# A nanobody at an aspartate of PhnG

An aspartate on a helix of PhnG, a phosphonate C-P lyase system protein from Desulfobulbaceae, offers its carboxylate to a nanobody loop. The structures and binding effects described here all come from prediction, and none is an experimental finding.

Target sequence: MQIKRENLNDLLQEIAREDVQHLADRISRRAVIHILQHSTQHTLLVPVFDPVSQSRFYSGEALVTSAVVQVNGCNGWAMVMDDQPELALAIAVLDGAWGAVLFREDIARLVQQGIRSRTLTRQRQQNEVAATEVNFDLL

Starting nanobody: QVQLQESGGGLVQPGGSLRLSCAASGSISNFLAMGWYRQPPGKQREWVATIYLFGTTEYADSVKGRFAISRDNAKNTVYLQMNDLKPEDTAVYYCNARWNYGKSWGQGTQVTVSS

Predicted complex (target, then binder):
Amino acid sequence: MQIKRENLNDLLQEIAREDVQHLADRISRRAVIHILQHSTQHTLLVPVFDPVSQSRFYSGEALVTSAVVQVNGCNGWAMVMDDQPELALAIAVLDGAWGAVLFREDIARLVQQGIRSRTLTRQRQQNEVAATEVNFDLL
Amino acid sequence: QVQLQESGGGLVQPGGSLRLSCAASGSISNFLAMGWYRQPPGKQREWVATIYLFGTTEYADSVKGRFAISRDNAKNTVYLQMNDLKPEDTAVYYCNARWNYGKSWGQGTQVTVSS
Repeated sequence: MQIKRENLNDLLQEIAREDVQHLADRISRRAVIHILQHSTQHTLLVPVFDPVSQSRFYSGEALVTSAVVQVNGCNGWAMVMDDQPELALAIAVLDGAWGAVLFREDIARLVQQGIRSRTLTRQRQQNEVAATEVNFDLL
Repeated sequence: QVQLQESGGGLVQPGGSLRLSCAASGSISNFLAMGWYRQPPGKQREWVATIYLFGTTEYADSVKGRFAISRDNAKNTVYLQMNDLKPEDTAVYYCNARWNYGKSWGQGTQVTVSS
């Protein structure tokens, strides 16, 4: 399975934050890191397309946290759901390290863990729905 | 620049404990690493312990199991809990912080372990 840099931000959020943060600390021991934008919260408007009126409206706001770093001169960026300032900064470090061709094997290992975790979660949810449907039909 | 101020040093008997504090003038959540160094009498400054941005810790072999580094981001303070102190732990202890373009050092606090 090929790992694309544009997928790092999303996939790394599927992993235990402690594992992401520990790798970020390992990277900081071996690389020159500059924090360009400390973790910052943002509120994004959530657009919803209404197929009947064929227009957009906003159904609410989503809280996100973003961060920007440099790792050996390569910019790294993250945007994560909710108020997660440490995770945003850690993912930005991993993204910058990936761009700088540092720790790619370790980062790939974490990404593969995220892919497997997402797959198992979807299977469990599908099995729970199927079990619920069987019970409902018997009633 | 960020200023660092150590406290908690003093005279203690062998086997005793001390807790050093290092207060920063700015948010410590912005530092890449913070740590403690010490300078024994007549010797060069040596590394003791480091806490990294996300809480990973490292220790010199001579203090493993006896010293613990921690931080409190709300108080902008890093601590060094020193247990089972020995005469060879006698030194001036310095706090250090690493940030984007440099390092900052405190002025030091004296720890003396003597009977």

Numbering runs sequentially along each chain, without an antibody scheme. The aspartate is target D25, which accepts hydrogen bonds from the backbone of binder L53, F54 and T56 in CDR2, and from the T56 hydroxyl. Binder F54 lies between this helix and the one bearing target L89. CDR1 and CDR3 reach the target strand at I33 to I35 and the loop at H38.

Each mutant is compared with the parent, the best design up to that point. Mutations always refer to the binder.

## The helices and the adjoining strand

F54P+R98K+Y101G comes out far behind in the prediction, with no reliable pose. In the parent, F54 rests against target Q21, A24, D25, E86, L89 and A90. In CDR3, R98 hydrogen-bonds to the backbone of target S28, and Y101 leans on H34. Proline lacks both the aromatic ring and the backbone NH donated to D25, a plausible cause, though the other mutations may contribute.

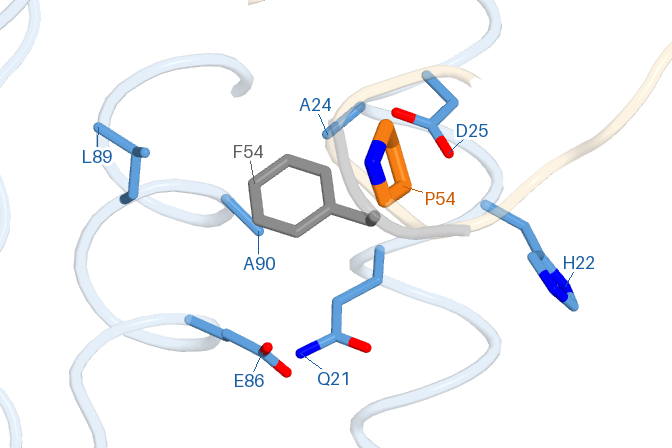
F54P, overlaid on the earlier pose near target A24, D25 and L89, with the old side chain gray, the new one orange and target residues blue. Dashes in these pictures mark polar contacts in a single prediction; the description keeps to bonds found in a majority of the models.

T56S+N100H is predicted to be deleterious. Serine preserves the threonine's contacts with target D25. Histidine at CDR3 position 100 still touches target H34 but loses the asparagine's hydrogen bonds to H34 and the I35 backbone, which makes the strand the likelier source of the setback.

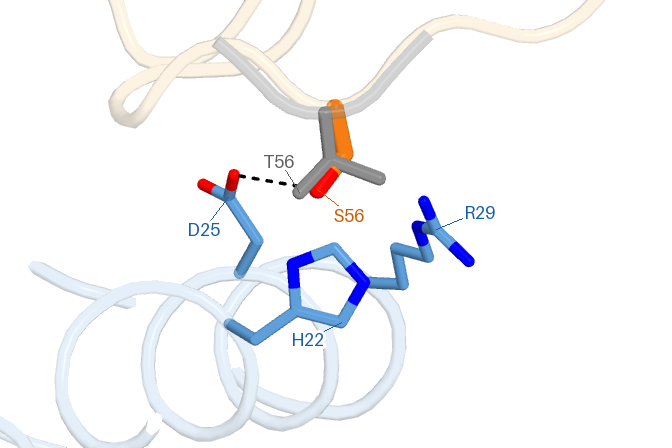
T56S with target H22, D25 and R29.

S29F+L53M+R98T comes out ahead in the prediction and becomes the parent. Where serine made no lasting contact, F29 in CDR1 lies against target P85, E86 and L89. M53 keeps the leucine's backbone bond to D25 and its contact with L89. T98 gives up the bond to target S28, while binder E58 stops packing on target R29 and N100 loses its backbone bond to H34. The added nonpolar contact may outweigh these losses.

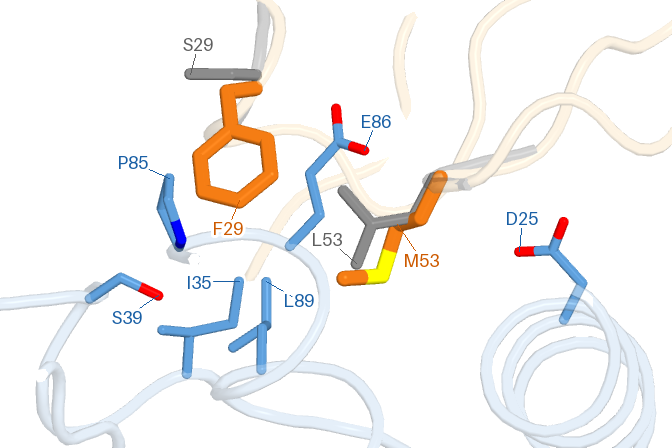
L53M and S29F with target D25, P85, E86 and L89.

## Around target R29 and D25

Y52H+E58P is predicted to be strongly deleterious, and the model cannot place it with confidence. Both positions are in CDR2: the parent's Y52 covers target D25 and R29, and E58 forms a salt bridge with that arginine. Histidine offers a smaller ring, while proline removes the charge and may distort the backbone.

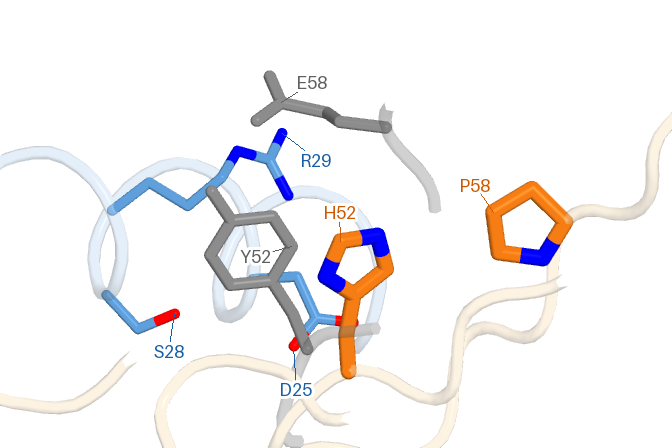
Y52H and E58P with target D25, S28 and R29.

L32I+Y52T+F54I is neutral in the prediction and is not carried forward. The nanobody docks differently. Residue 32 in CDR1 moves from target I33 to W77, T52 hydrogen-bonds to Q37 and touches V68, and I54 meets Q37, T40 and H42. The tie therefore says little about whether these side chains suit the original site.

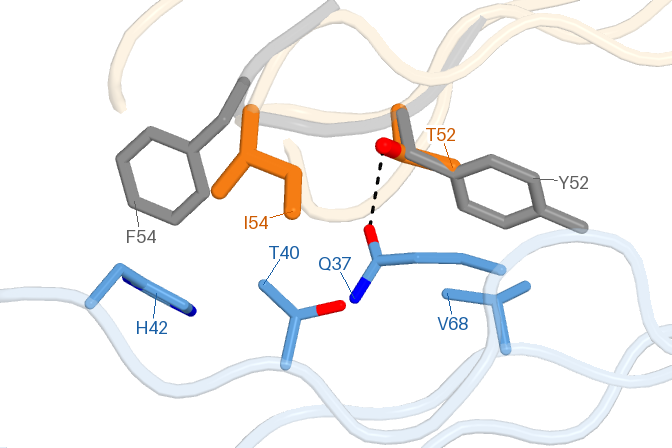
F54I and Y52T with target Q37, T40, H42 and V68, the old binder overlaid on the new pose.

F54Y+E58K+N100D falls far behind in the prediction, and no dependable pose emerges. Tyrosine adds a hydroxyl to the ring between the helices, and lysine puts a positive charge where glutamate paired with target R29. Aspartate lacks the amide NH₂ that asparagine can donate to the target I35 backbone. Any of these could be responsible.

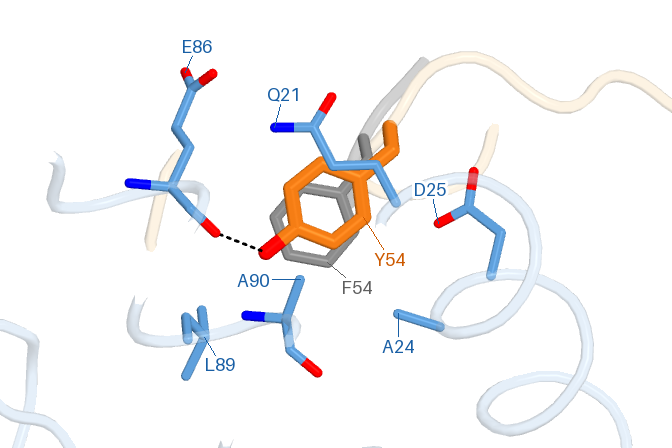
F54Y with target Q21, A24, D25, E86, L89 and A90.

For F29Y+Y52T+N100S, the predicted effect is strongly deleterious. The pose shifts: Y29 leaves the target P85 patch and only grazes H38, T52 hardly reaches D25, and S100 bonds to the backbone of I33 instead of I35, touching V32. Binder M53, F54 and G55 all lose their backbone bonds to D25, suggesting that CDR2 has slipped from its seat.

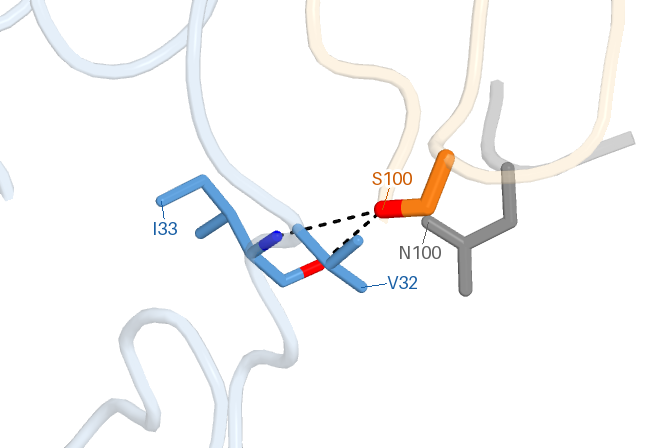
N100S with target V32 and I33, the old binder overlaid on the new pose.

## The H38 loop and the rest of the CDR2 site

N30K+F54Q comes out far behind, with no trustworthy predicted pose. The parent's N30, in CDR1, touches and hydrogen-bonds to target H38, and lysine may be too long to do the same. Glutamine at 54 sets a flexible, polar group against target A24, L89 and A90, probably a poor substitute for a flat ring.

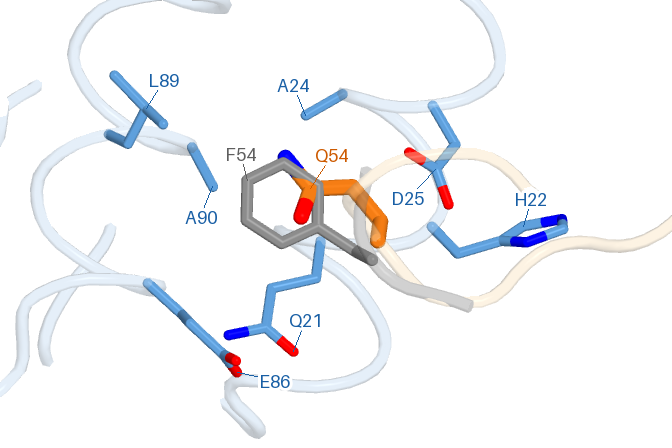
F54Q, overlaid on the earlier pose near target A24, D25, L89 and A90.

Y52N+T56D+N100S is predicted to be highly deleterious and yields no settled pose. Aspartate replaces a hydroxyl that bonds to target D25 with a like charge, so repulsion is likely. The smaller side chains at 52 and 100 may also fall short of target R29 and I35.

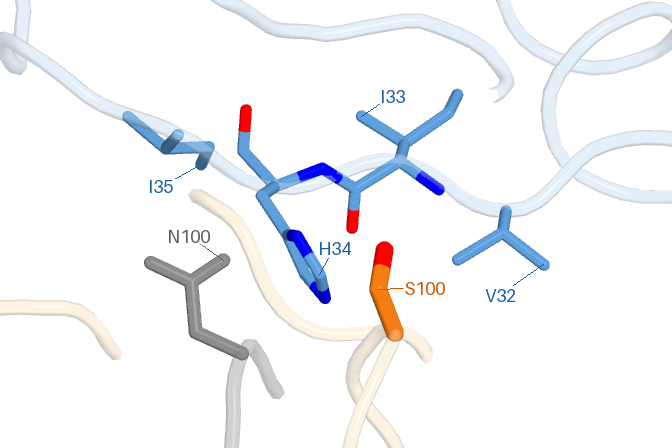
N100S, overlaid on the earlier pose beside target V32, I33, H34 and I35.

The prediction puts N30S+L32N+F54D far behind, with its placement uncertain. Serine shortens the side chain that reaches target H38, and asparagine makes the hydrophobic contact with I33 polar. Aspartate at 54 would sit near the acidic target residues D25 and E86, where both repulsion and loss of bound water could be costly.

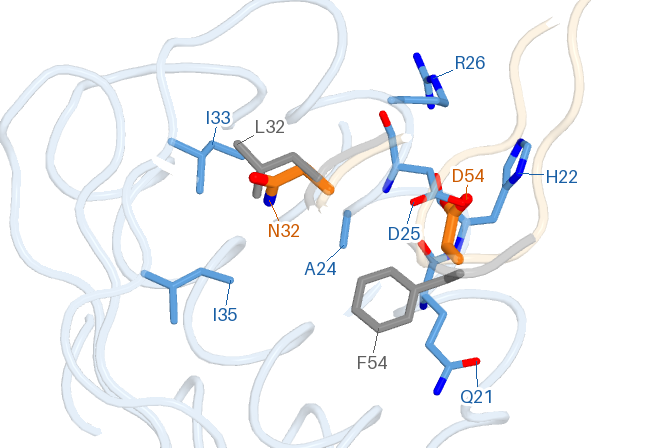
F54D and L32N, overlaid on the earlier pose near target A24, D25, I33 and I35.

## The strand isoleucines and the CDR2 turn

S27N+L32I is predicted to be beneficial and becomes the parent. Position 27 in CDR1 has no persistent target contact before or after. Isoleucine at 32 reaches both target I33 and I35, where the parent's leucine met only I33, and binder N100 now packs against I35 too. A closer hydrophobic fit is the natural inference, although an indirect effect of N27 remains possible.

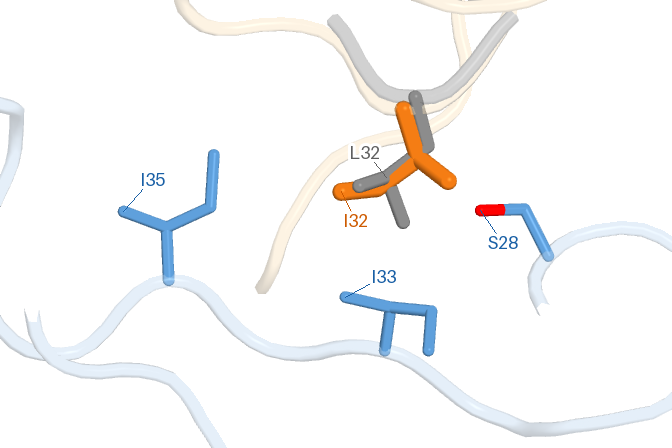
L32I with target S28, I33 and I35.

Y52T+T56I+E58D comes out behind in the prediction. In a shifted pose, T52 only brushes target D25 and R29, I56 trades the bonds to D25 for contact with Q21 and H22, and the shorter D58 loses the salt bridge. Binder F29 leaves target E86 and L89, and N30 loses its bond to H38. New contacts, binder N30 with target I35 and binder I32 with target S28 and R29, apparently do not compensate.

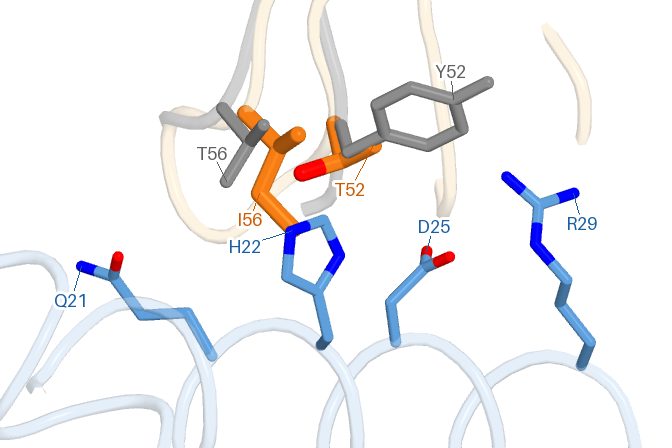
T56I and Y52T with target Q21, H22, D25 and R29, the old binder overlaid on the new pose.

N30T+Y52P+F54Y is strongly deleterious in the prediction, leaving no credible pose. Threonine replaces the amide at target H38, proline removes the ring over D25 and R29, and tyrosine again adds a hydroxyl between the helices. Proline could also reshape the turn around D25, but the effects cannot be separated.

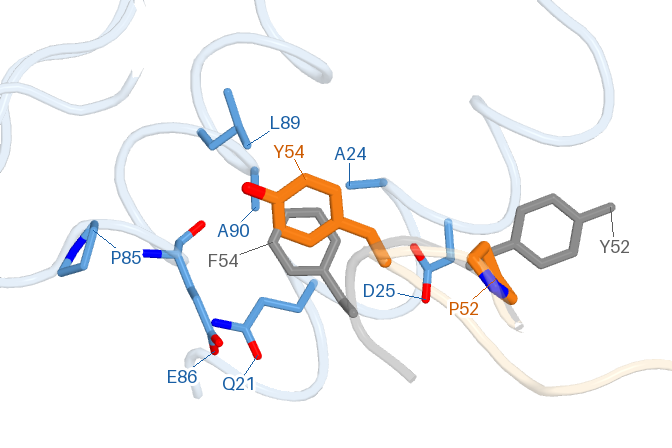
F54Y and Y52P, overlaid on the earlier pose near target D25, E86, L89 and A90.

I32E+Y52Q+T56R lands far behind in the prediction, and its docking is unresolved. Glutamate brings charge to target I33 and I35, and glutamine removes the ring at 52. Arginine could in principle pair with target D25, but it may be too bulky for the place threonine occupies.

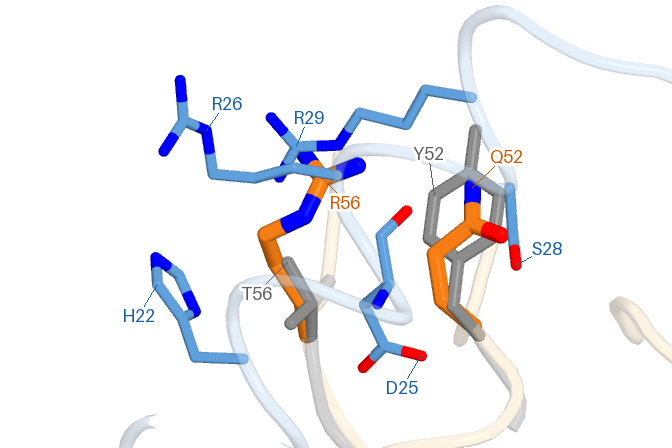
T56R and Y52Q, overlaid on the earlier pose near target D25, S28 and R29.

A large deleterious effect is predicted for G55A+N100T. Glycine's backbone bond to target D25 gives way to a glancing contact, perhaps because the turn needs a conformation that alanine disfavors. T100 bonds to the backbone of target I33 instead of I35, and binder I32 loses both target isoleucines. Binder M53 gains contact with I35, and F54 exchanges E86 for V93, evidently without making up the difference.

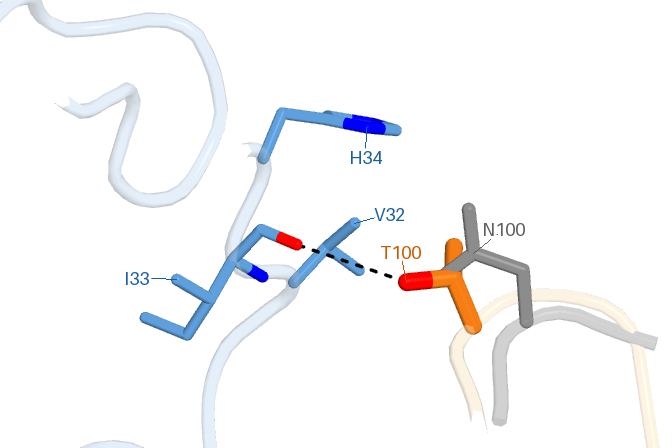
N100T with target V32, I33 and H34, the old binder overlaid on the new pose.

## The helical faces at target S28 and L89

F29R+Y52R comes out ahead in the prediction and becomes the parent. Binder R29 gives up the phenylalanine's contacts with target P85, E86 and L89 and merely skims I35. R52 keeps the tyrosine's contacts with target D25 and R29, and adds packing and hydrogen bonds to both the side chain and backbone of S28. Arginine's reach and donor groups probably explain the gain, though Y52R is not tested alone.

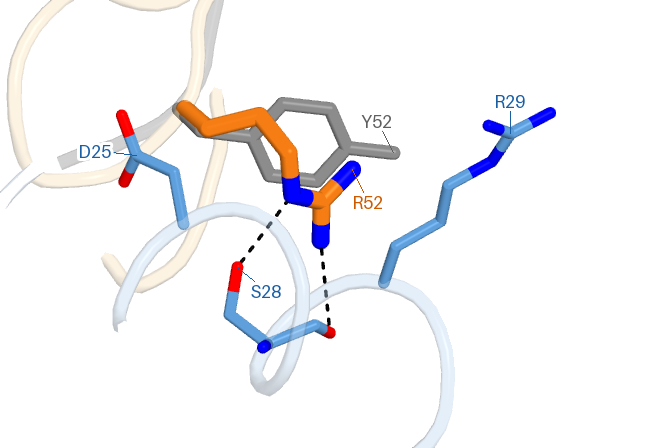
Y52R with target D25, S28 and R29.

R29S+F54D+W99S is predicted to be severely deleterious, with no convincing pose. Binder R29 scarcely meets the target, and W99 in CDR3 has no stable contact with it. Suspicion falls on replacing the F54 ring with a charge near target D25 and E86, although W99 could help shape its own loop.

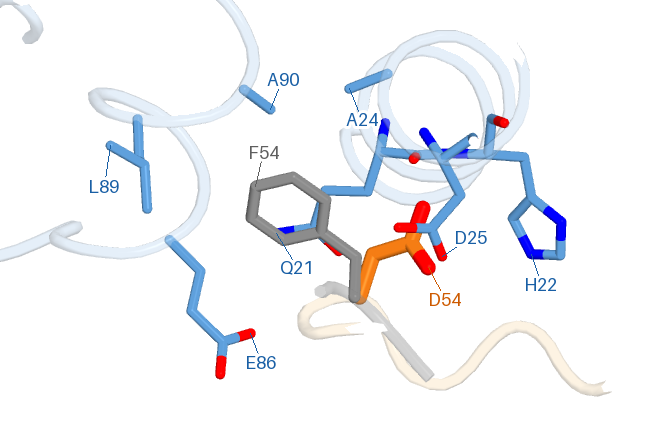
F54D, overlaid on the earlier pose near target A24, D25, E86 and L89.

## What the site asks of a binder

The best design is the F29R+Y52R mutant, which differs from the start by S27N+S29R+L32I+Y52R+L53M+R98T. It comes out far ahead of the start in the prediction, with a confidently modelled interface.

Final nanobody: QVQLQESGGGLVQPGGSLRLSCAASGNIRNFIAMGWYRQPPGKQREWVATIRMFGTTEYADSVKGRFAISRDNAKNTVYLQMNDLKPEDTAVYYCNATWNYGKSWGQGTQVTVSS

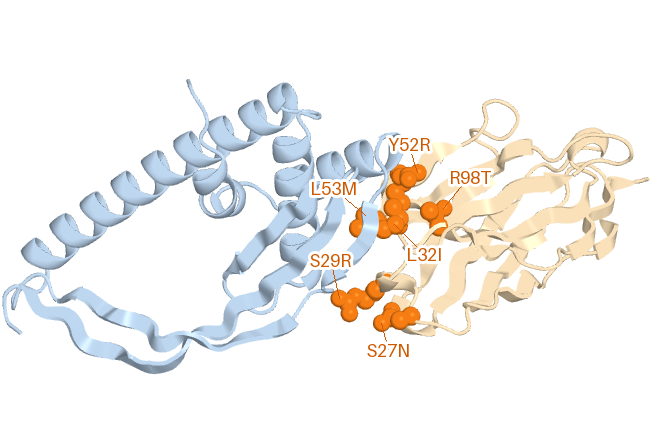
The whole final complex, with the target pale blue, the binder pale orange and side chains that differ from the start as orange spheres.

Because mutations come in groups, preferences at single positions are inferences. The predictions favor a CDR2 turn that wraps target D25 with the backbone of residues 53 to 56, keeping glycine at 55 and a small hydroxyl side chain at 56. They favor phenylalanine at 54 between the helices and methionine or leucine at 53 against target L89. Arginine at 52 reaches target S28, and glutamate at 58 pairs with target R29.

Along the strand and loop, the favored binder residues are isoleucine at 32 against target I33 and I35, asparagine at 100 bonded to the I35 backbone, and asparagine at 30 beside H38. Binder positions 27, 29 and 98 make little or no contact in the final design.

The predictions argue against proline in CDR2, acidic side chains at 54 or 56 near target D25, polar residues at 32 or 54, short residues at 52, and replacing binder E58 or N100.